# Nanobody swaps against a death-on-curing family toxin

The target is a type II toxin-antitoxin system death-on-curing family toxin from an unclassified Methylobacterium.

Target sequence: MEGDPEQPIWFSPDQIERLNEMVVAETGENHLVLSHDLLAGAMARPVNLFLYEAITDIIVLGVRLIEALGKNHCFQQGNKRTAFVAGIAFMRNNGVQIDLADKVENADLIERLITGEASAEDVVARCRAARMAA

Starting nanobody, numbered sequentially along the chain: QVQLVESGGGLVQPGRSLRLSCAASGYTNLDIFAAWYRQAPGKQRELVASILILGPDRYADSVKGRFTISRDNGKNTVYLQMNSLKPEDTAVYYCNVGLGDYWGQGTQVTVSS

Every structure and binding effect described here is computed, not measured.

## Ser99

Serine in place of the binder's Leu99, in CDR3, is predicted to be strongly deleterious. The leucine rests against target Phe11 and Gln15 and makes a backbone hydrogen bond to target Arg18. With serine, no reliable binding pose emerges, probably because a small polar side chain cannot supply that packing. The starting design remains the running best.

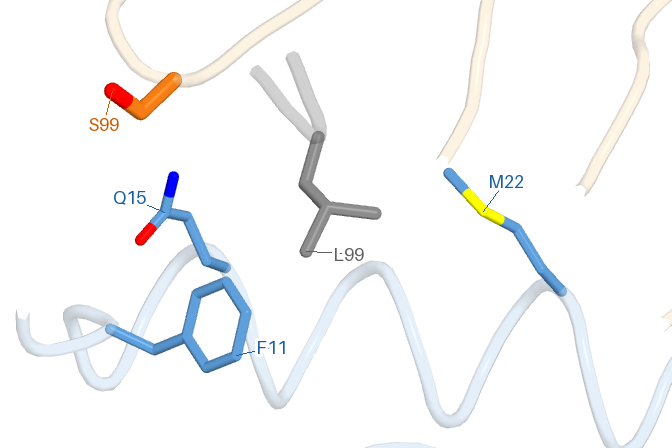
Serine (orange) in place of Leu99 (gray), overlaid on the earlier pose, with target Phe11, Gln15 and Met22 (blue). Only one of the repeated predictions is pictured each time, with dashes for its possible hydrogen bonds; the text follows the consensus of the predictions, so the two can differ.

## Val32

Valine in place of Ile32, in CDR1, is expected to enhance affinity, and this candidate becomes the running best. Both side chains meet target Ala89 and Arg92, but binder Ile53 now also reaches Ala89. Being one carbon smaller, valine may let the neighbouring loop settle closer to this helix.

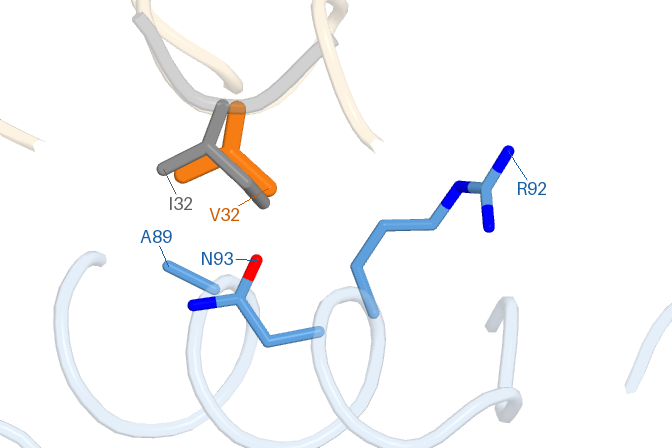
Valine in place of Ile32, beside target Ala89, Arg92 and Asn93.

## Ser29, Ile32 and Glu101

Serine in place of Asn29, isoleucine in place of Val32 and glutamate in place of Asp101 together underperform badly in silico. Asn29 hydrogen-bonds to target Arg92 and Asn93 in the running best, and Asp101 forms a salt bridge with target Arg18. The candidate, which also undoes the valine swap, cannot be placed reliably, so the cause is unresolved.

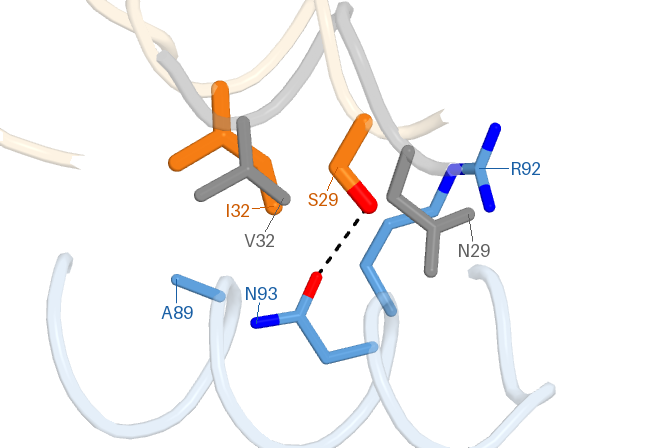
Binder Ile32 and Ser29, with target Ala89, Arg92 and Asn93.

## Gln98

Glutamine in place of Gly98, in CDR3, is expected to reduce affinity and is dropped. Either residue makes a backbone hydrogen bond to target Gln15, so the contacts do not explain the decline.

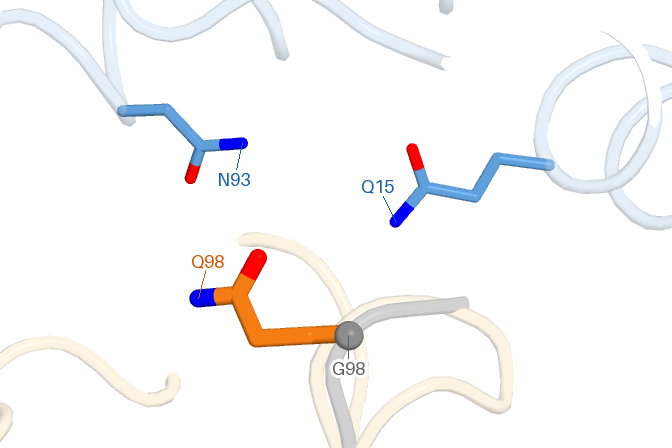
Glutamine in place of Gly98, near target Gln15 and Asn93.

## Gln31, Leu32 and Asp99

Combining glutamine in place of Asp31, leucine in place of Val32 and aspartate in place of Leu99 is predicted to be highly deleterious. No dependable pose results. The swaps remove the charge that pairs with target Arg92, add bulk beside target Ala89 and put an acid where leucine meets target Phe11 and Met22. Any of these could contribute.

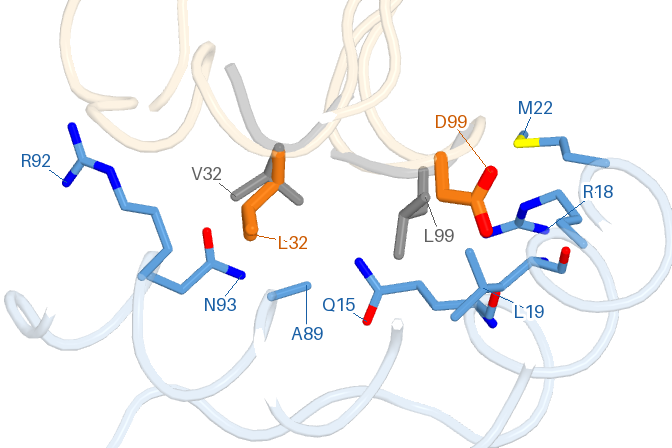
Binder Asp99 and Leu32 overlaid on the earlier pose, with target Gln15, Met22, Ala89 and Arg92.

## Ser55, His58 and Lys101

With serine in place of Gly55, histidine in place of Arg58 and lysine in place of Asp101, the candidate outperforms the running best in silico and replaces it. In CDR2, two glancing contacts become definite: Ser55 hydrogen-bonds to target Arg81, and His58 lies against target Ala25.

Lys101 gives up the aspartate's salt bridge to target Arg18 and its hydrogen bond to target Gln15. Arg18 also loses its bond to the backbone of binder Leu99 but gains one to framework Tyr37. Framework Leu47 takes over target Met22 from Leu52 and Leu99, and Leu99 picks up target Leu19. The new contacts appear to outweigh the losses, though no single swap can be credited.

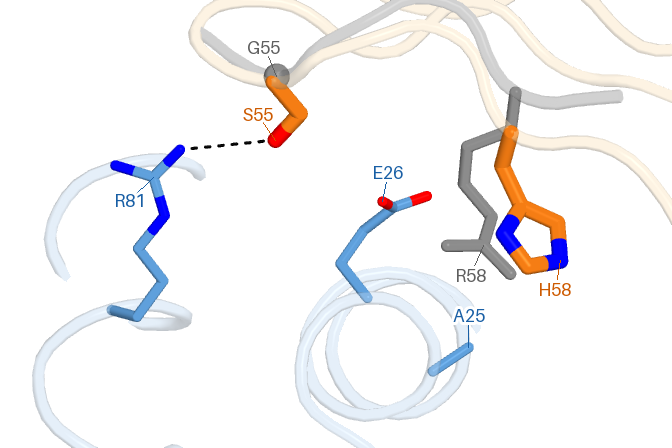
Binder His58 and Ser55, with target Ala25, Glu26 and Arg81.

## Ser29

Serine in place of Asn29, this time alone, is predicted to be neutral and is not carried forward. It keeps a hydrogen bond to target Asn93 while losing the packing against that residue, which suggests that this packing adds little.

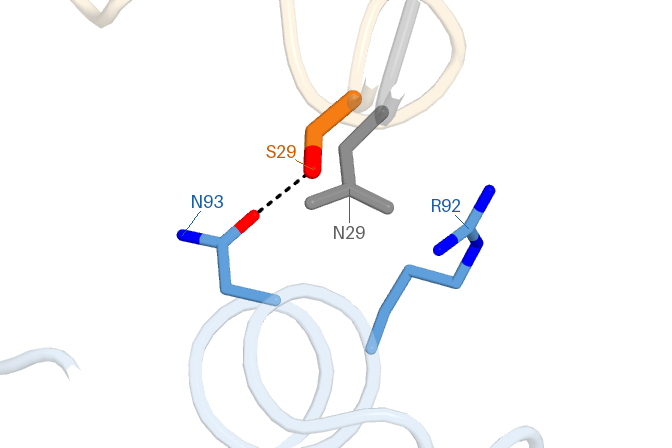
Serine in place of Asn29, near target Arg92 and Asn93.

## Phe27, Ile99 and Tyr100

Phenylalanine in place of Tyr27, isoleucine in place of Leu99 and tyrosine in place of Gly100 are expected to reduce affinity sharply. The nanobody docks differently: position 99 leaves target Phe11, Gln15 and Leu19 for Arg81 and Val85, and Tyr100 also meets Arg81. The branched isoleucine or the bulky tyrosine may fit poorly in the original CDR3 arrangement.

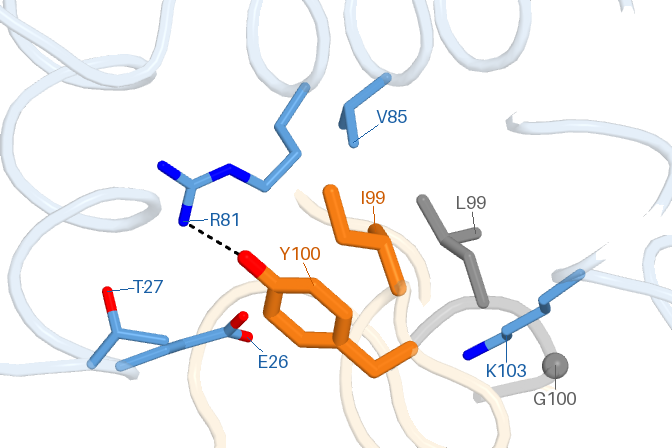
Binder Ile99 and Tyr100 near target Glu26, Arg81 and Val85, with the earlier binder overlaid.

## Trp31, Asp55 and His57

The candidate with tryptophan in place of Asp31, aspartate in place of Ser55 and histidine in place of Asp57 underperforms by a wide margin in silico. Its placement is uncertain. In the running best, Asp31 pairs with target Arg92 and Ser55 bonds to target Arg81, while Asp57 has no stable partner. Losing the salt bridge is one plausible cause.

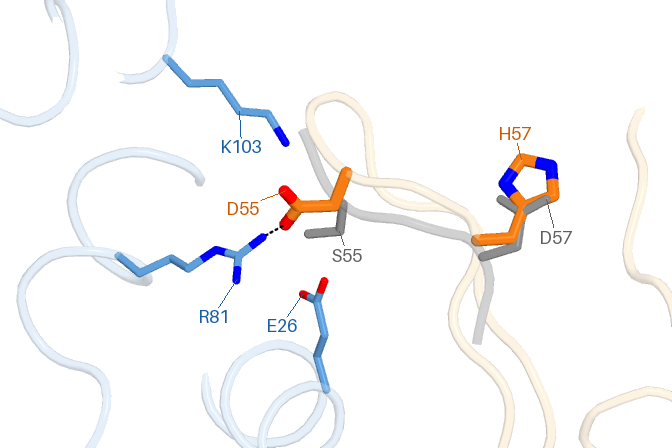
Binder Asp55 and His57, with target Glu26, Arg81 and Lys103.

## Leu53, Phe99 and Ile101

Leucine in place of Ile53, phenylalanine in place of Leu99 and isoleucine in place of Lys101 are predicted to be strongly deleterious. Position 53 trades target Ala89 and Arg92 for Ile88. Phe99 still reaches target Phe11 and Leu19, and position 101 still only grazes Gln15. However, the framework contacts with target Arg18 and Met22 disappear, so local packing may survive at the expense of the wider fit.

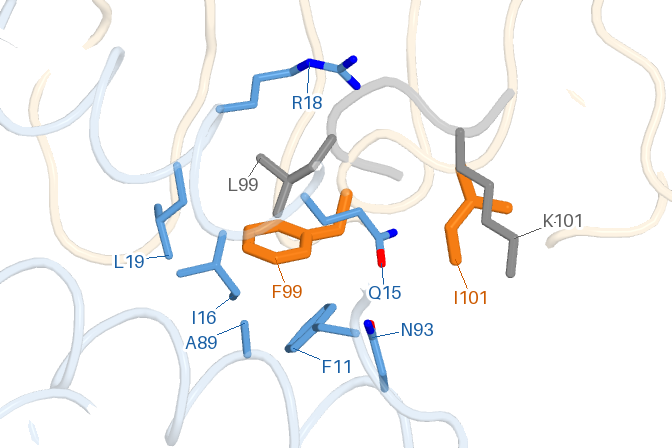
Binder Phe99 and Ile101, with target Phe11, Gln15, Leu19 and Ala89.

## Glu28, Lys58 and Ile99

Glutamate in place of Thr28, lysine in place of His58 and isoleucine in place of Leu99 are expected to reduce affinity greatly. The binder shifts, bringing Glu28 to target Glu26, Lys58 to target Gln97 instead of Ala25, and Ile99 to target Phe84 and Ala101. Framework Tyr37 and Leu47 again lose their partners, and the new contacts apparently do not compensate.

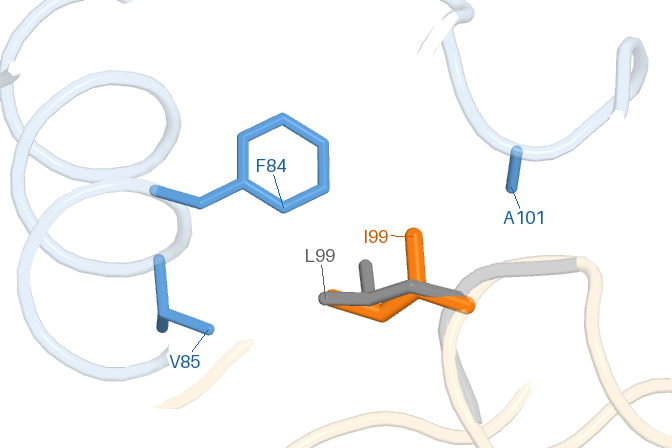
Isoleucine in place of Leu99 near target Phe84, Val85 and Ala101, with the earlier binder overlaid.

## Asp29

Aspartate in place of Asn29 underperforms in silico. The pose changes, and position 29 loses target Asn93 without finding another steady partner. Since serine alone is tolerated here, the trouble may be the added charge or the loss of a hydrogen-bond donor.

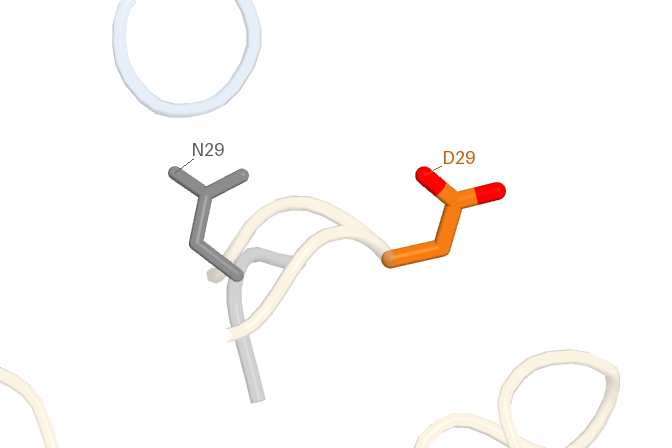
Aspartate in place of Asn29, with the earlier binder overlaid and no target residue near enough to draw.

## His28, Ile54 and Trp99

Histidine in place of Thr28, isoleucine in place of Leu54 and tryptophan in place of Leu99 are predicted to be deleterious. In a different pose, two loops roughly exchange patches: position 54 moves from around target Phe84 and Val85 to Phe11 and Ala89, while Trp99 lands on Phe84, Val85 and Ala101. Position 28 remains unengaged. Tryptophan may be too large for the leucine's site.

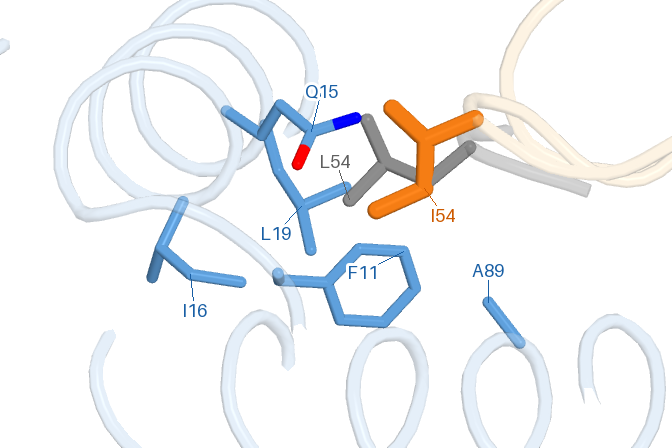
Isoleucine in place of Leu54 near target Phe11, Leu19 and Ala89, with the earlier binder overlaid.

## Lys29, Leu53 and Gly55

With lysine in place of Asn29, leucine in place of Ile53 and glycine in place of Ser55, the candidate underperforms severely in silico. No trustworthy complex is predicted. The swaps alter the binder's partners for target Asn93, Ala89 and Arg92 and remove the hydroxyl beside target Arg81, and their effects cannot be separated.

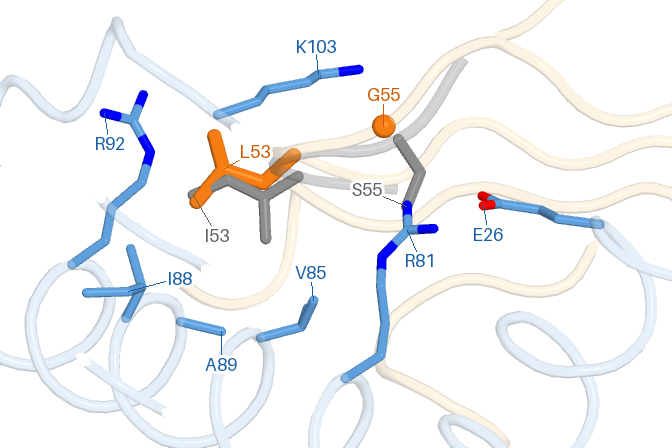
Binder Leu53 and Gly55, with target Arg81, Ile88, Ala89 and Arg92.

## Ile30, Ile54 and Gln98

Isoleucine in place of Leu30, isoleucine in place of Leu54 and glutamine in place of Gly98 are predicted to be beneficial, and all three enter the running best. Ile54 retains target Arg81, Phe84, Val85 and Ile88 but lets go of Leu100. Gln98 adds a hydrogen bond to target Asn93, which binder Asn29 releases, and Ile30 makes no lasting contact. Elsewhere, Ile53 gains target Ile88 and Lys101 settles against target Gln15, while Leu99 loses target Phe11.

Gln98 underperforms alone in an earlier background, where it lacks the Asn93 bond. Its value may depend on its neighbours, or the gain may come from the other swaps.

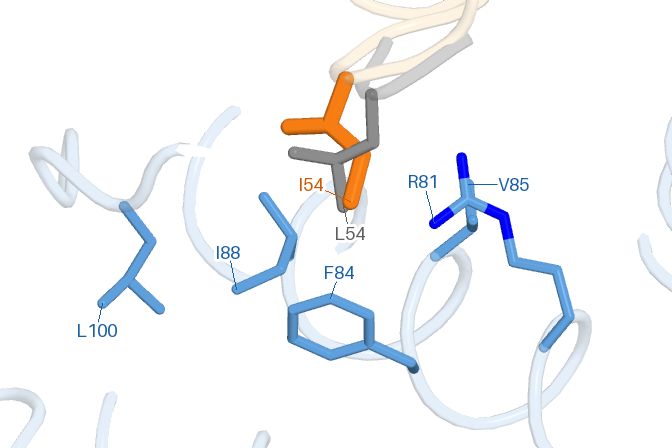
Isoleucine in place of Leu54, with target Arg81, Phe84, Val85, Ile88 and Leu100.

## Phe50, Phe52 and Val54

Phenylalanine in place of both Ser50 and Leu52, with valine in place of Ile54, is expected to reduce affinity steeply. Both rings lie against target Met22 and Glu26, but Val54 has no steady hold on the target's Phe84 patch, and Ile53 loses target Ala89. Extra packing on one helix seems a poor trade for contact with the other.

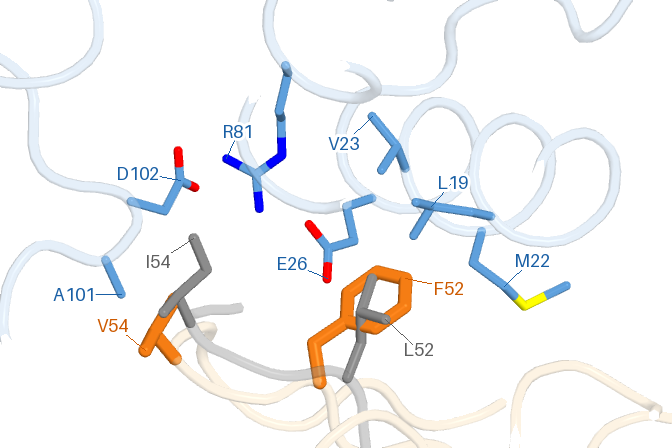
Binder Val54 and Phe52, with target Leu19, Met22, Val23, Glu26 and Arg81.

## Met52, Arg55 and Glu100

Methionine in place of Leu52, arginine in place of Ser55 and glutamate in place of Gly100 are predicted to be highly deleterious, with no reliable pose. In the running best, Leu52 touches target Leu19 and Val85, Ser55 bonds to target Glu26 and Arg81, and Gly100 brushes target Arg18. Arginine might crowd or repel Arg81, though it is not tested alone.

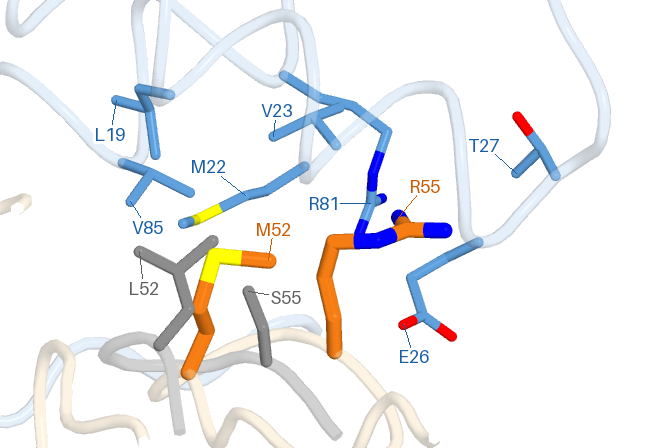
Binder Met52 and Arg55, with target Leu19, Glu26, Arg81 and Val85.

## The final design and what the target favors

The overall best carries Ile30, Val32, Ile54, Ser55, His58, Gln98 and Lys101. It far outperforms the starting design in silico and has a confidently predicted interface.

Final sequence: QVQLVESGGGLVQPGRSLRLSCAASGYTNIDVFAAWYRQAPGKQRELVASILIISPDHYADSVKGRFTISRDNGKNTVYLQMNSLKPEDTAVYYCNVQLGKYWGQGTQVTVSS

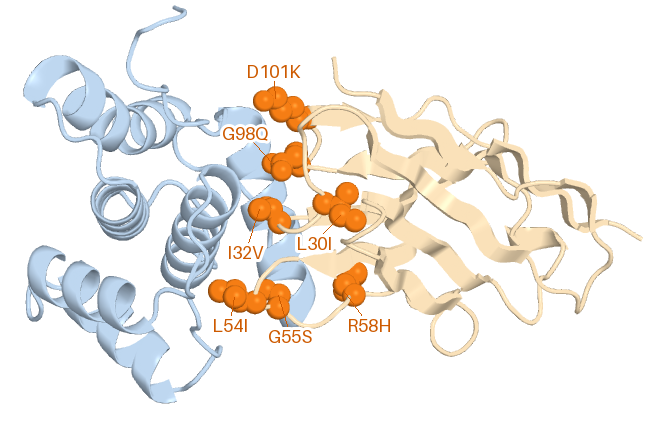
The final complex, with the target pale blue, the binder pale orange and side chains that differ from the start as orange spheres.

The predictions favor moderately sized aliphatic side chains against the target's helices. Binder Val32 and Ile53 cover target Ala89 and Arg92, Leu52 spans target Leu19 and Val85, and isoleucine or leucine at position 54 covers target Phe84, Val85 and Ile88. Leu99 is best kept against target Gln15, Arg18 and Leu19: every candidate replacing it underperforms, although only serine is tested alone. Binder Phe33 and Leu47 cover target Met22, and His58 meets target Ala25.

Around this core, the favored polar pairs are binder Asp31 with target Arg92, Ser55 with target Glu26 and Arg81, Tyr37 with target Arg18, and an uncharged polar side chain with target Asn93. A salt bridge from position 101 appears dispensable. The predictions argue against serine at binder position 99 and aspartate at 29. Less certainly, because the swaps come in groups, they disfavor aromatic bulk at 50, 52, 99 or 100 and the replacement of Asp31, Ile53 or Ser55.